# A Nanobody on the Helical Face of a CYTH Domain

The surface this binder covers is rich in arginine and lysine. It runs along a helix, takes in neighbouring loops, and is broken by a threonine, a valine, a glycine and a glutamate. It belongs to a CYTH domain-containing protein from the Patescibacteria group. Structures and outcomes here are computed, not measured, so whether any design really binds is unknown.

Target sequence: MKLHFKGQYQSNPRMLMRRCSYAEIRTREVSYARRLGGLEYPRFHAYVELTDDGFTVNLHLDQKRPSYGTHTAHSGEYEGELVESEGRRIKTVIEGMRLKK

Starting nanobody: QVQLQESGGGVVGPGGSLRLACAFSGRITSSFALAWFRQTPGEERDFVAAIFGPLGITSYGDFVEGRFTITRDNAKNTVNLQMNFLKPEDTADYYCAAYNPDDEDNDDHYWGQGTQVTVSS

A model of the two together, with the target as the first chain:
């Protein structure tokens, strides 16, 4: 699920993601995660990319640590609802921190 | 047009409780989020809590740590913030807001005038 944020916000995207309760993940590429429970997984995982007029958040749900394999078809619809609900939460938080025109 | 008015701010000691209310008028559709933000002088706005959608989905800022509860009363056209275990760092102006987070232009952000919460040691 890709979220588009256009215009100016009160802080940079890293700080905005922190205010959404996302922790930065140390990797070759910067990414962000928020756990659903007390365990490392399942978690929401996001990549943030700058654009000409703002930034994007590419959000997905990690059921387990990445490995060679695939998700089952049975879990796909439930994951989609979780990701969509989390995307609306992220938009609610970030859009409330938009700079006044 | 939406108009918002906050009330319930005041001065309390550490560990105390306050209940903020936001009365709104005008047409609020299910696409609007109702939210509380806070701000101290010289700092940026900080997200406190939001409620949106017909199911009343809630979200809280990390610093809330389960101490605050946002609720909506559709019969009274209010959104409330119950604040418990208040700390001196909770001292701020608290603002009620209404906006559609799916609106790319976001020109229709409605804000109240704010209510001061002071937690004195």
């Amino acid at each position: 699920m890709k979220l588009h944020f256009k215009g100016q916000y009160q802080s940079n995207p890293r700080m905005l993601m922190r205010r959404c309760s996302y922790a930065e993940i140390r990797t070759r590429e910067v990414s962000y995660a928020r756990r659903l429970g007390g365990l490392e997984y399942p978690r929401f995982h996001a990549y943030v990319e700058l654009t000409d007029d703002g930034f994007t958040v590419n959000l997905h749900l990690d059921q387990k640590r990445p490995s060679y394999g695939t998700h089952t078809a049975h879990s796909g619809e439930y994951e989609g609802e979780l990701v969509e609900s989390e995307g609306r939460r992220i938009k609610t938080v970030i859009e409330g921190m938009r700079l006044k025109k | 047009q939406v108009q918002l008015q906050e009330s319930g701010g005041g001065v309390v000691g550490p560990g105390g409780s306050l209940r903020l209310a936001c009365a709104f008028s005008g047409r609020i559709t299910s696409s609007f989020a109702l939210a509380w933000f806070r701000q101290t002088p010289g700092e940026e706005r900080d997200f406190v809590a939001a409620i949106f959608g017909p199911l009343g989905i809630t979200s809280y800022g990390d610093f809330v740590e389960g101490r605050f509860t946002i609720t909506r009363d559709n019969a009274k056209n209010t959104v409330n913030l119950q604040m418990n275990f208040l700390k001196p760092e909770d001292t701020a102006d608290y603002y009620c807001a209404a906006y559609n987070p799916d609106d790319e232009d976001n020109d229709d952000h409605y804000w109240g005038q704010g209510t001061q919460v002071t937690v004195s040691s």

Numbering is sequential along each chain, not a standard antibody scheme. In the starting model, the binder's Phe52 and Ser59 (both CDR2) meet the target's Arg88 and Arg89. Tyr99 (CDR3) lies on the target's Thr92, Glu95 and Gly96, and its side chain hydrogen-bonds to the backbone of Thr92. Framework residues help too: Phe47 covers the target's Val93, Asp46 forms a salt bridge with Arg19, and Glu44 and Arg45 reach Gln10.

## 1. S59R, Y99R and N106R

Does the S59R, Y99R, N106R mutant retain less predicted affinity for the target than the starting design?

Yes, it is predicted to retain far less, so the starting design stays the best design so far. Ser59 hydrogen-bonds to the target's Arg89, Tyr99 covers Thr92, Glu95 and Gly96, and Asn106 (CDR3) rests on Arg98. With three arginines instead, the model finds no placement it trusts, so no new contacts can be read. Extra positive charge on an already positive surface is a plausible cause, but the three replacements cannot be told apart.

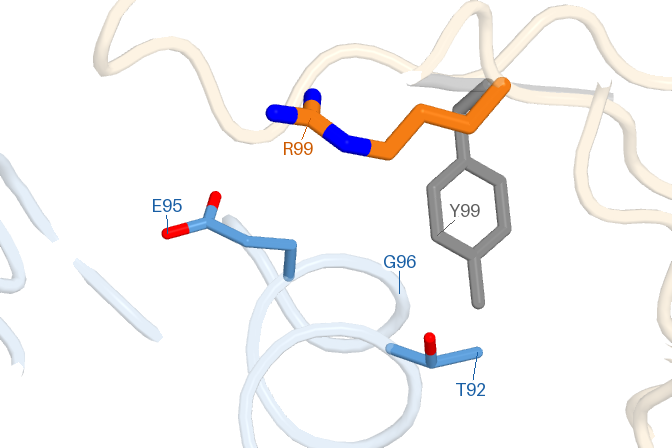
Y99R laid onto the earlier design's pose, with the old side chain in gray, the new one in orange and the target's Thr92, Glu95 and Gly96 in blue. Here and below, any dashes link polar atoms that lie close in one sampled model; the description keeps to bonds found in a majority of the models.

## 2. S59R and N106Y

Can the S59R, N106Y mutant out-bind the best design so far, by prediction?

No, it is expected to fall far short. Ser59 again gives up its place on the target's Arg89, and Asn106 its place on Arg98, and again no reliable pose emerges. An arginine facing Arg89 probably meets like charge. N106Y adds no charge, but it came along with S59R and is not cleared of blame.

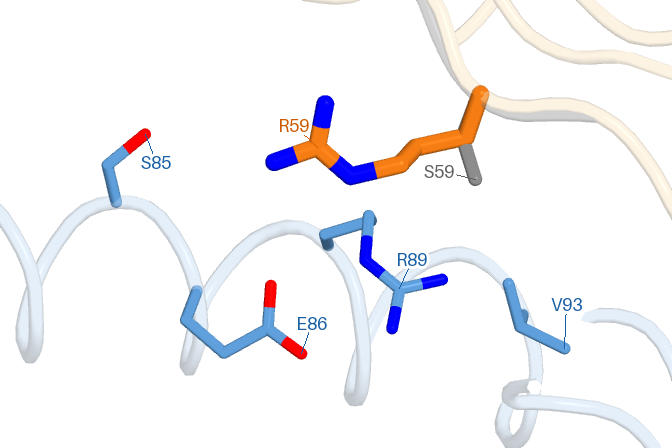
S59R laid onto the earlier design's pose, with the target's Ser85, Glu86, Arg89 and Val93.

## 3. F52Y and P54R

Would the F52Y, P54R mutant hurt the binder's predicted grip on the target?

No, it is predicted to improve it, and both replacements are carried forward. Phe52 lies on the target's Arg88, while Tyr52 lies on Arg89. Position 54, also in CDR2, has no steady contact before or after. The whole pose shifts: the binder's Ala33 now meets Thr92 and Tyr99 gains Lys91, but Tyr99 loses Gly96 and its hydrogen bond to the backbone of Thr92. Arg45 also drops its hydrogen bond to the backbone of Arg98. With gains and losses mixed, the contacts do not say which replacement helps.

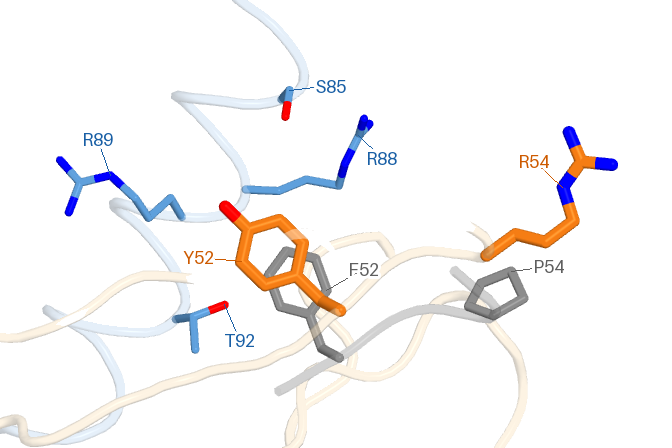
F52Y and P54R beside the target's Ser85, Arg88, Arg89 and Thr92.

## 4. A50I

Is the predicted interaction with the target likely to be reinforced by A50I?

No, it is likely to be badly undermined. Ala50, in CDR2, only grazes the target's Thr92, and with isoleucine there the model loses any dependable pose. This replacement stands alone, so the predicted drop belongs to it. The likeliest reason is size: the larger side chain may not fit where alanine does.

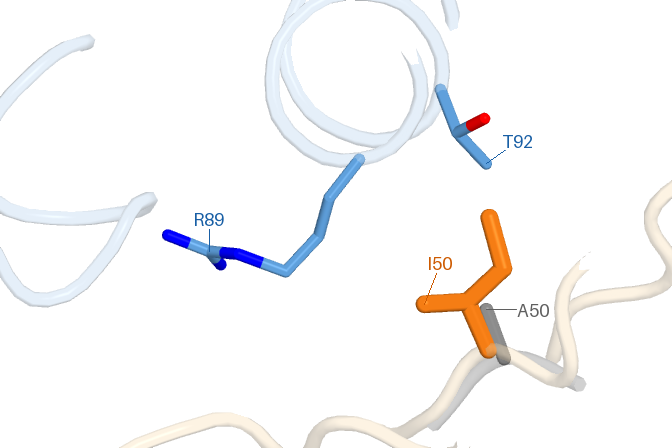
A50I laid onto the earlier design's pose, with the target's Arg89 and Thr92.

## 5. Y52L and Y99F

Answer with up, down or flat: how does the Y52L, Y99F mutant affect predicted binding?

Flat, so neither replacement is adopted. Tyr52 packs on the target's Arg89, and Leu52 covers both Arg88 and Arg89. Phe99 keeps Tyr99's contacts with Thr92 and Glu95, exchanging Lys91 for Gly96. Elsewhere, the binder's Asp103 gains a backbone hydrogen bond to Lys91, while Asp62 leaves Ser21 and Asp107 loses its salt bridge with Arg98. Both new side chains are still sizeable and nonpolar, which may be why little changes overall.

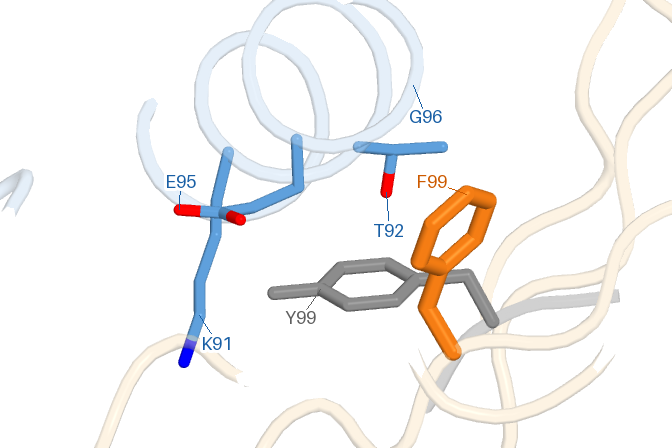
Y99F beside the target's Lys91, Thr92, Glu95 and Gly96.

## 6. Y99H and P101A

Does the Y99H, P101A mutant retain less predicted affinity than the best design so far?

Yes, it is predicted to retain less. His99 still touches the target's Lys91 and Thr92, and gains a hydrogen bond to Thr92, but it loses Tyr99's contact with Glu95. Pro101 (CDR3) packs on Arg88 and hydrogen-bonds to Lys91 through its backbone. Ala101 keeps only the packing, though Asp103's backbone now bonds to Lys91. The binder's Asp62 also leaves Ser21. Both new side chains are smaller and probably cover less, but the pair leaves their shares unknown.

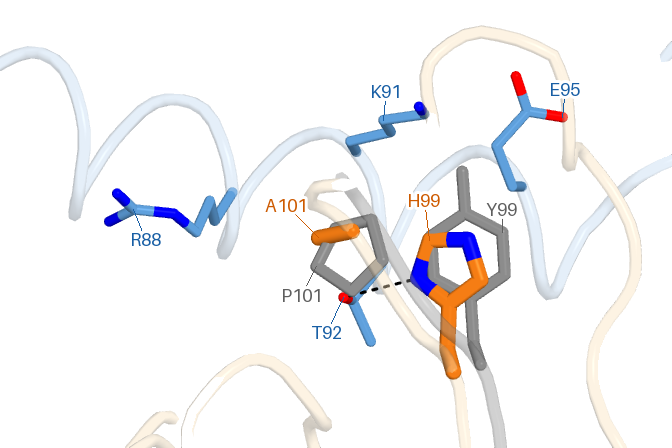
Y99H and P101A beside the target's Arg88, Lys91, Thr92 and Glu95.

## 7. D107N

Can the D107N mutant out-bind the best design so far, by prediction?

Yes, it is predicted to, and D107N is carried forward. Asp107 (CDR3) has a salt bridge, packing and a backbone hydrogen bond, all with the target's Arg98. Asn107 gives these up and packs on Glu95 instead. Pro101 gains packing on Lys91, while Ser59 loses its hydrogen bond to Arg89. The contact list alone would not foretell a gain. Perhaps a neutral side chain sits more easily near Glu95 than an acidic one.

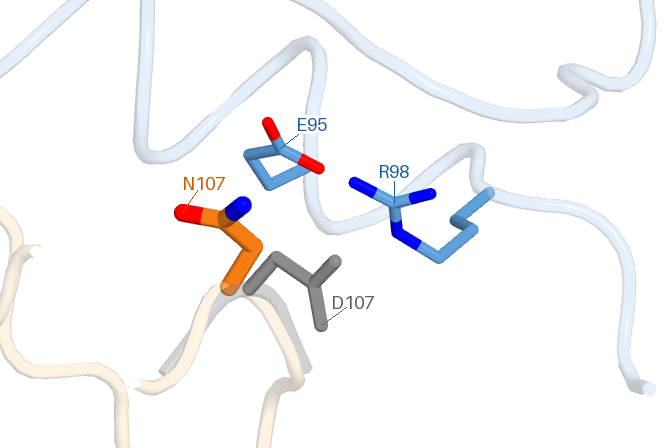
D107N beside the target's Glu95 and Arg98.

## 8. Y99R and H109N

Would the Y99R, H109N mutant hurt the binder's predicted grip on the target?

Yes, it is expected to weaken binding severely. Arg99 still touches the target's Lys91 and Glu95 but loses Thr92, and it brings like charge close to Lys91. His109 (CDR3) packs on Thr92, Glu95 and Gly96, and its side chain hydrogen-bonds to the backbone of Thr92; Asn109 merely brushes those residues. Nearby, Pro101 leaves Lys91 and Asp102 loses a salt bridge with Arg88, while Tyr52 gains packing on Arg88. Charge repulsion at position 99 probably contributes, alongside whatever H109N costs.

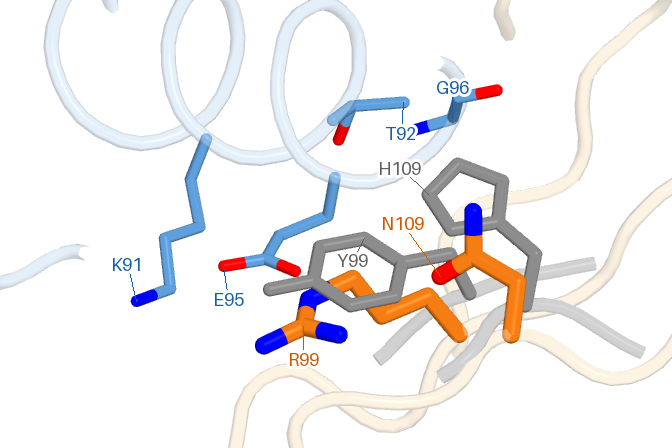
Y99R and H109N beside the target's Lys91, Thr92, Glu95 and Gly96.

## 9. Y52L, L55G and E104D

Is the predicted interaction with the target likely to be reinforced by Y52L, L55G and E104D?

Yes, it is likely to be reinforced, and all three replacements are carried forward. Tyr52 packs on the target's Arg89 and Thr92, whereas Leu52 spans Arg88 and Arg89. Position 55 (CDR2) has no steady contact either way, and Asp104 (CDR3) just reaches Lys91, which Glu104 does not. The binder's Phe37 gains Met97 and Ser59 regains its hydrogen bond to Arg89, though Pro101 loses its packing on Lys91. Leucine's nonpolar cover over two arginines may help, but the three replacements are not separated.

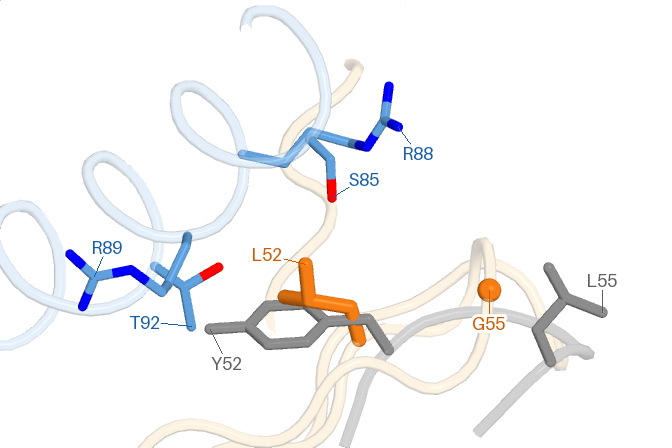
Y52L and L55G beside the target's Ser85, Arg88, Arg89 and Thr92.

## 10. L52I and S59Q

Answer with up, down or flat: how does the L52I, S59Q mutant affect predicted binding?

Down, and by a large margin. Ile52 keeps the target's Arg89 but loses Arg88. Gln59 still packs on Arg89 without Ser59's hydrogen bond. Pro101 regains packing on Lys91, which evidently does not compensate in the prediction. Glutamine's greater size may suit this spot poorly, but either replacement could be responsible.

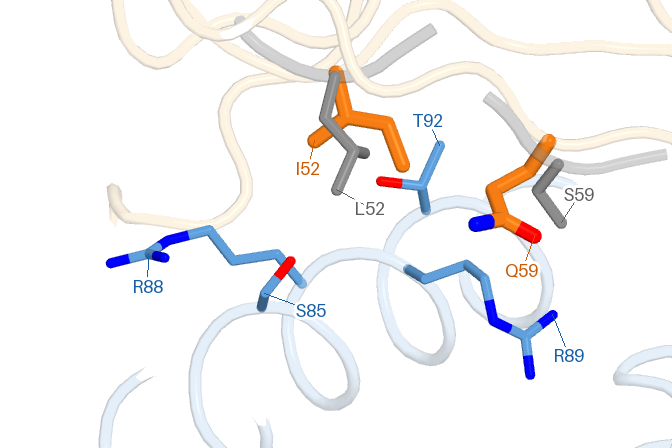
L52I and S59Q beside the target's Ser85, Arg88, Arg89 and Thr92.

## 11. N107G

Does the N107G mutant retain less predicted affinity than the best design so far?

No, it is predicted to retain about the same, and Asn107 stays. Asn107 packs on the target's Glu95, while Gly107, with no side chain to offer, scarcely reaches it. Since this replacement is made alone, the asparagine side chain itself seems to contribute little.

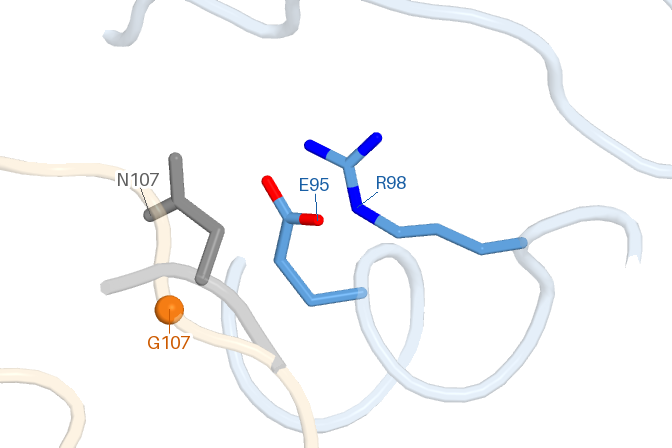
N107G beside the target's Glu95 and Arg98.

## 12. Y99R and D108S

Can the Y99R, D108S mutant out-bind the best design so far, by prediction?

No, it is expected to fall far short. Tyr99 packs on the target's Lys91, Thr92 and Glu95, while Asp108 (CDR3) makes only slight contact with Arg98. The mutant has no trustworthy pose to compare. Arginine's positive charge near Lys91 is again the plainer suspect, though losing Asp108's negative charge may add to the harm.

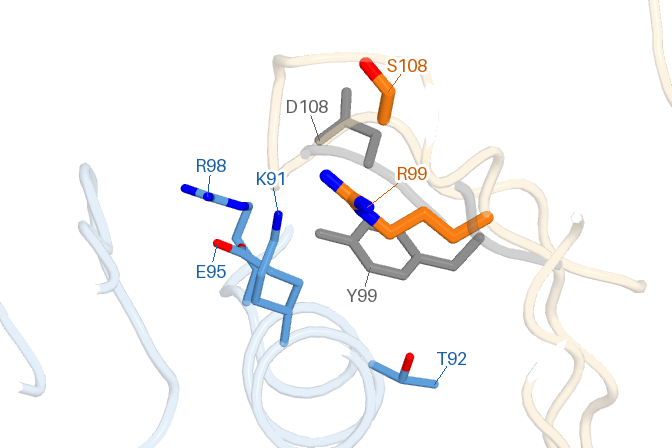
Y99R and D108S laid onto the earlier design's pose, with the target's Lys91, Thr92, Glu95 and Arg98.

## 13. L52Q and D104Y

Would the L52Q, D104Y mutant hurt the binder's predicted grip on the target?

Yes, it is predicted to weaken binding. Gln52 gains a hydrogen bond to the target's Thr92 but gives up Leu52's packing on Arg88 and Arg89. Tyr104 touches Lys91 as lightly as Asp104 does, and Ser59 loses its hydrogen bond to Arg89. Trading nonpolar cover for a polar side chain may be the costlier change, though D104Y comes with it.

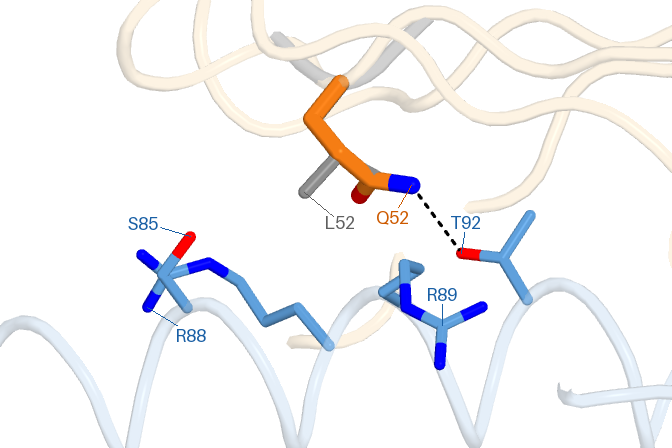
L52Q beside the target's Ser85, Arg88, Arg89 and Thr92.

## 14. A35Q and Y99K

Is the predicted interaction with the target likely to be reinforced by A35Q and Y99K?

No, it is likely to be badly undermined. Ala35 (CDR1) sits at the edge of contact with the target's Thr92, and Tyr99 packs on Lys91, Thr92 and Glu95. The mutant gives no pose worth reading. Lysine at 99 would bring positive charge towards Lys91, and glutamine is much bulkier than alanine; either could be at fault.

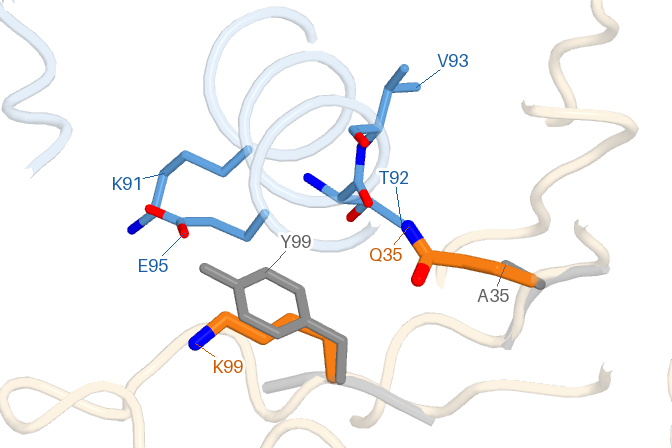
Y99K and A35Q laid onto the earlier design's pose, with the target's Lys91, Thr92, Val93 and Glu95.

## 15. A33L, L52Y and Y99R

Answer with up, down or flat: how does the A33L, L52Y, Y99R mutant affect predicted binding?

Down, again by a large margin. Ala33 (CDR1) packs on the target's Thr92, Leu52 on Arg88 and Arg89, and Tyr99 on Lys91, Thr92 and Glu95, but the mutant's own pose is too uncertain to show what replaces them. Tyr52 featured in an earlier best design, so it is a less likely culprit than the charged Arg99. A33L remains untested by itself.

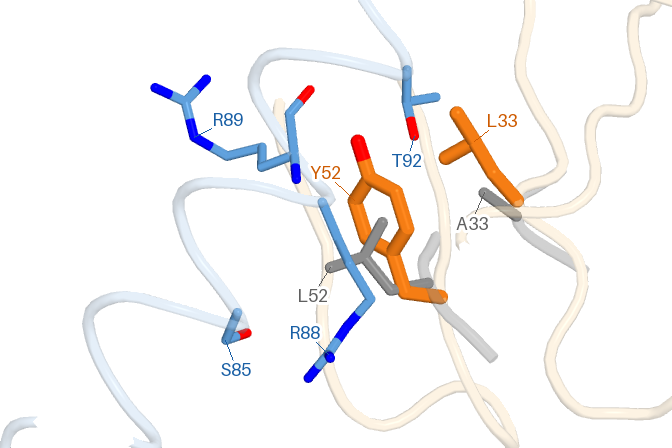
L52Y and A33L laid onto the earlier design's pose, with the target's Ser85, Arg88, Arg89 and Thr92.

## 16. A33R, S59D and Y99R

Does the A33R, S59D, Y99R mutant retain less predicted affinity than the best design so far?

Yes, it is predicted to retain far less. Ala33's packing on the target's Thr92, Ser59's hydrogen bond to Arg89 and Tyr99's broad contact are all put at risk, and no firm pose shows what follows. Two added arginines probably clash in charge with this surface. Asp59 has the opposite charge to Arg89, yet it does not rescue the prediction.

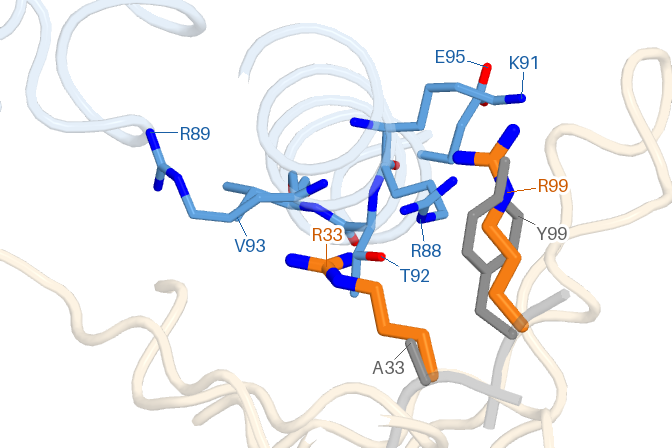
Y99R and A33R laid onto the earlier design's pose, with the target's Arg88, Arg89, Lys91, Thr92, Val93 and Glu95.

## The best design overall

The overall best is the Y52L, L55G, E104D mutant, which also carries P54R and D107N from earlier rounds. Against the starting design it reads F52L, P54R, L55G, E104D and D107N, and it is predicted to be far better.

Final sequence: QVQLQESGGGVVGPGGSLRLACAFSGRITSSFALAWFRQTPGEERDFVAAILGRGGITSYGDFVEGRFTITRDNAKNTVNLQMNFLKPEDTADYYCAAYNPDDDDNNDHYWGQGTQVTVSS

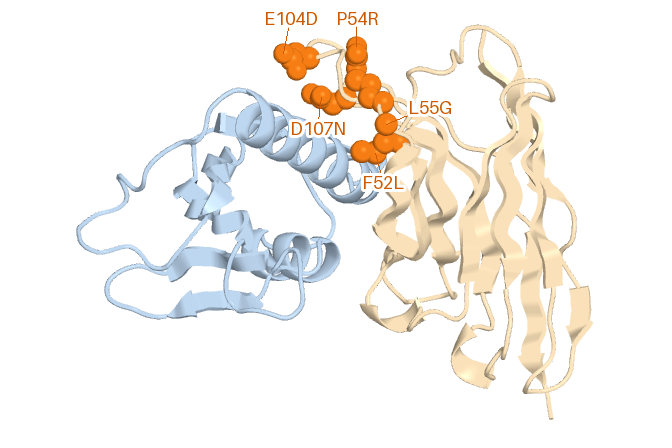
The whole final complex, with the target in pale blue, the binder in pale orange and the side chains that differ from the start as orange spheres.

## What this target wants from a binder

The predictions favor a sizeable aromatic at position 99, lying over the target's Lys91, Thr92 and Glu95. Tyrosine serves well and phenylalanine appears tolerated. Arginine or lysine there accompanies a large predicted loss every time, though always with other replacements.

At 52, they favor nonpolar cover over Arg88 and Arg89. Leucine is in the best design and tyrosine in earlier ones; glutamine and isoleucine appear only in weaker pairs. At 59, serine, small and able to hydrogen-bond to Arg89, is the safest choice, since arginine, glutamine and aspartate all occur in much poorer mutants, never alone.

Position 50 should stay small, on the clear evidence of A50I alone. Keeping alanine at 33 and 35 is also prudent, though less certain. Position 107 favors a neutral residue over aspartate, with asparagine and glycine about equal. His109 is worth keeping for its contacts with Thr92, Glu95 and Gly96, as are the framework contacts of Phe37, Glu44, Arg45, Asp46 and Phe47, which were never varied.

Above all, the predictions advise against adding positive charge where the binder faces Arg89 or Lys91. Arg54, close to Arg88 in the best design, shows that this is a caution about particular positions, not a ban on arginine.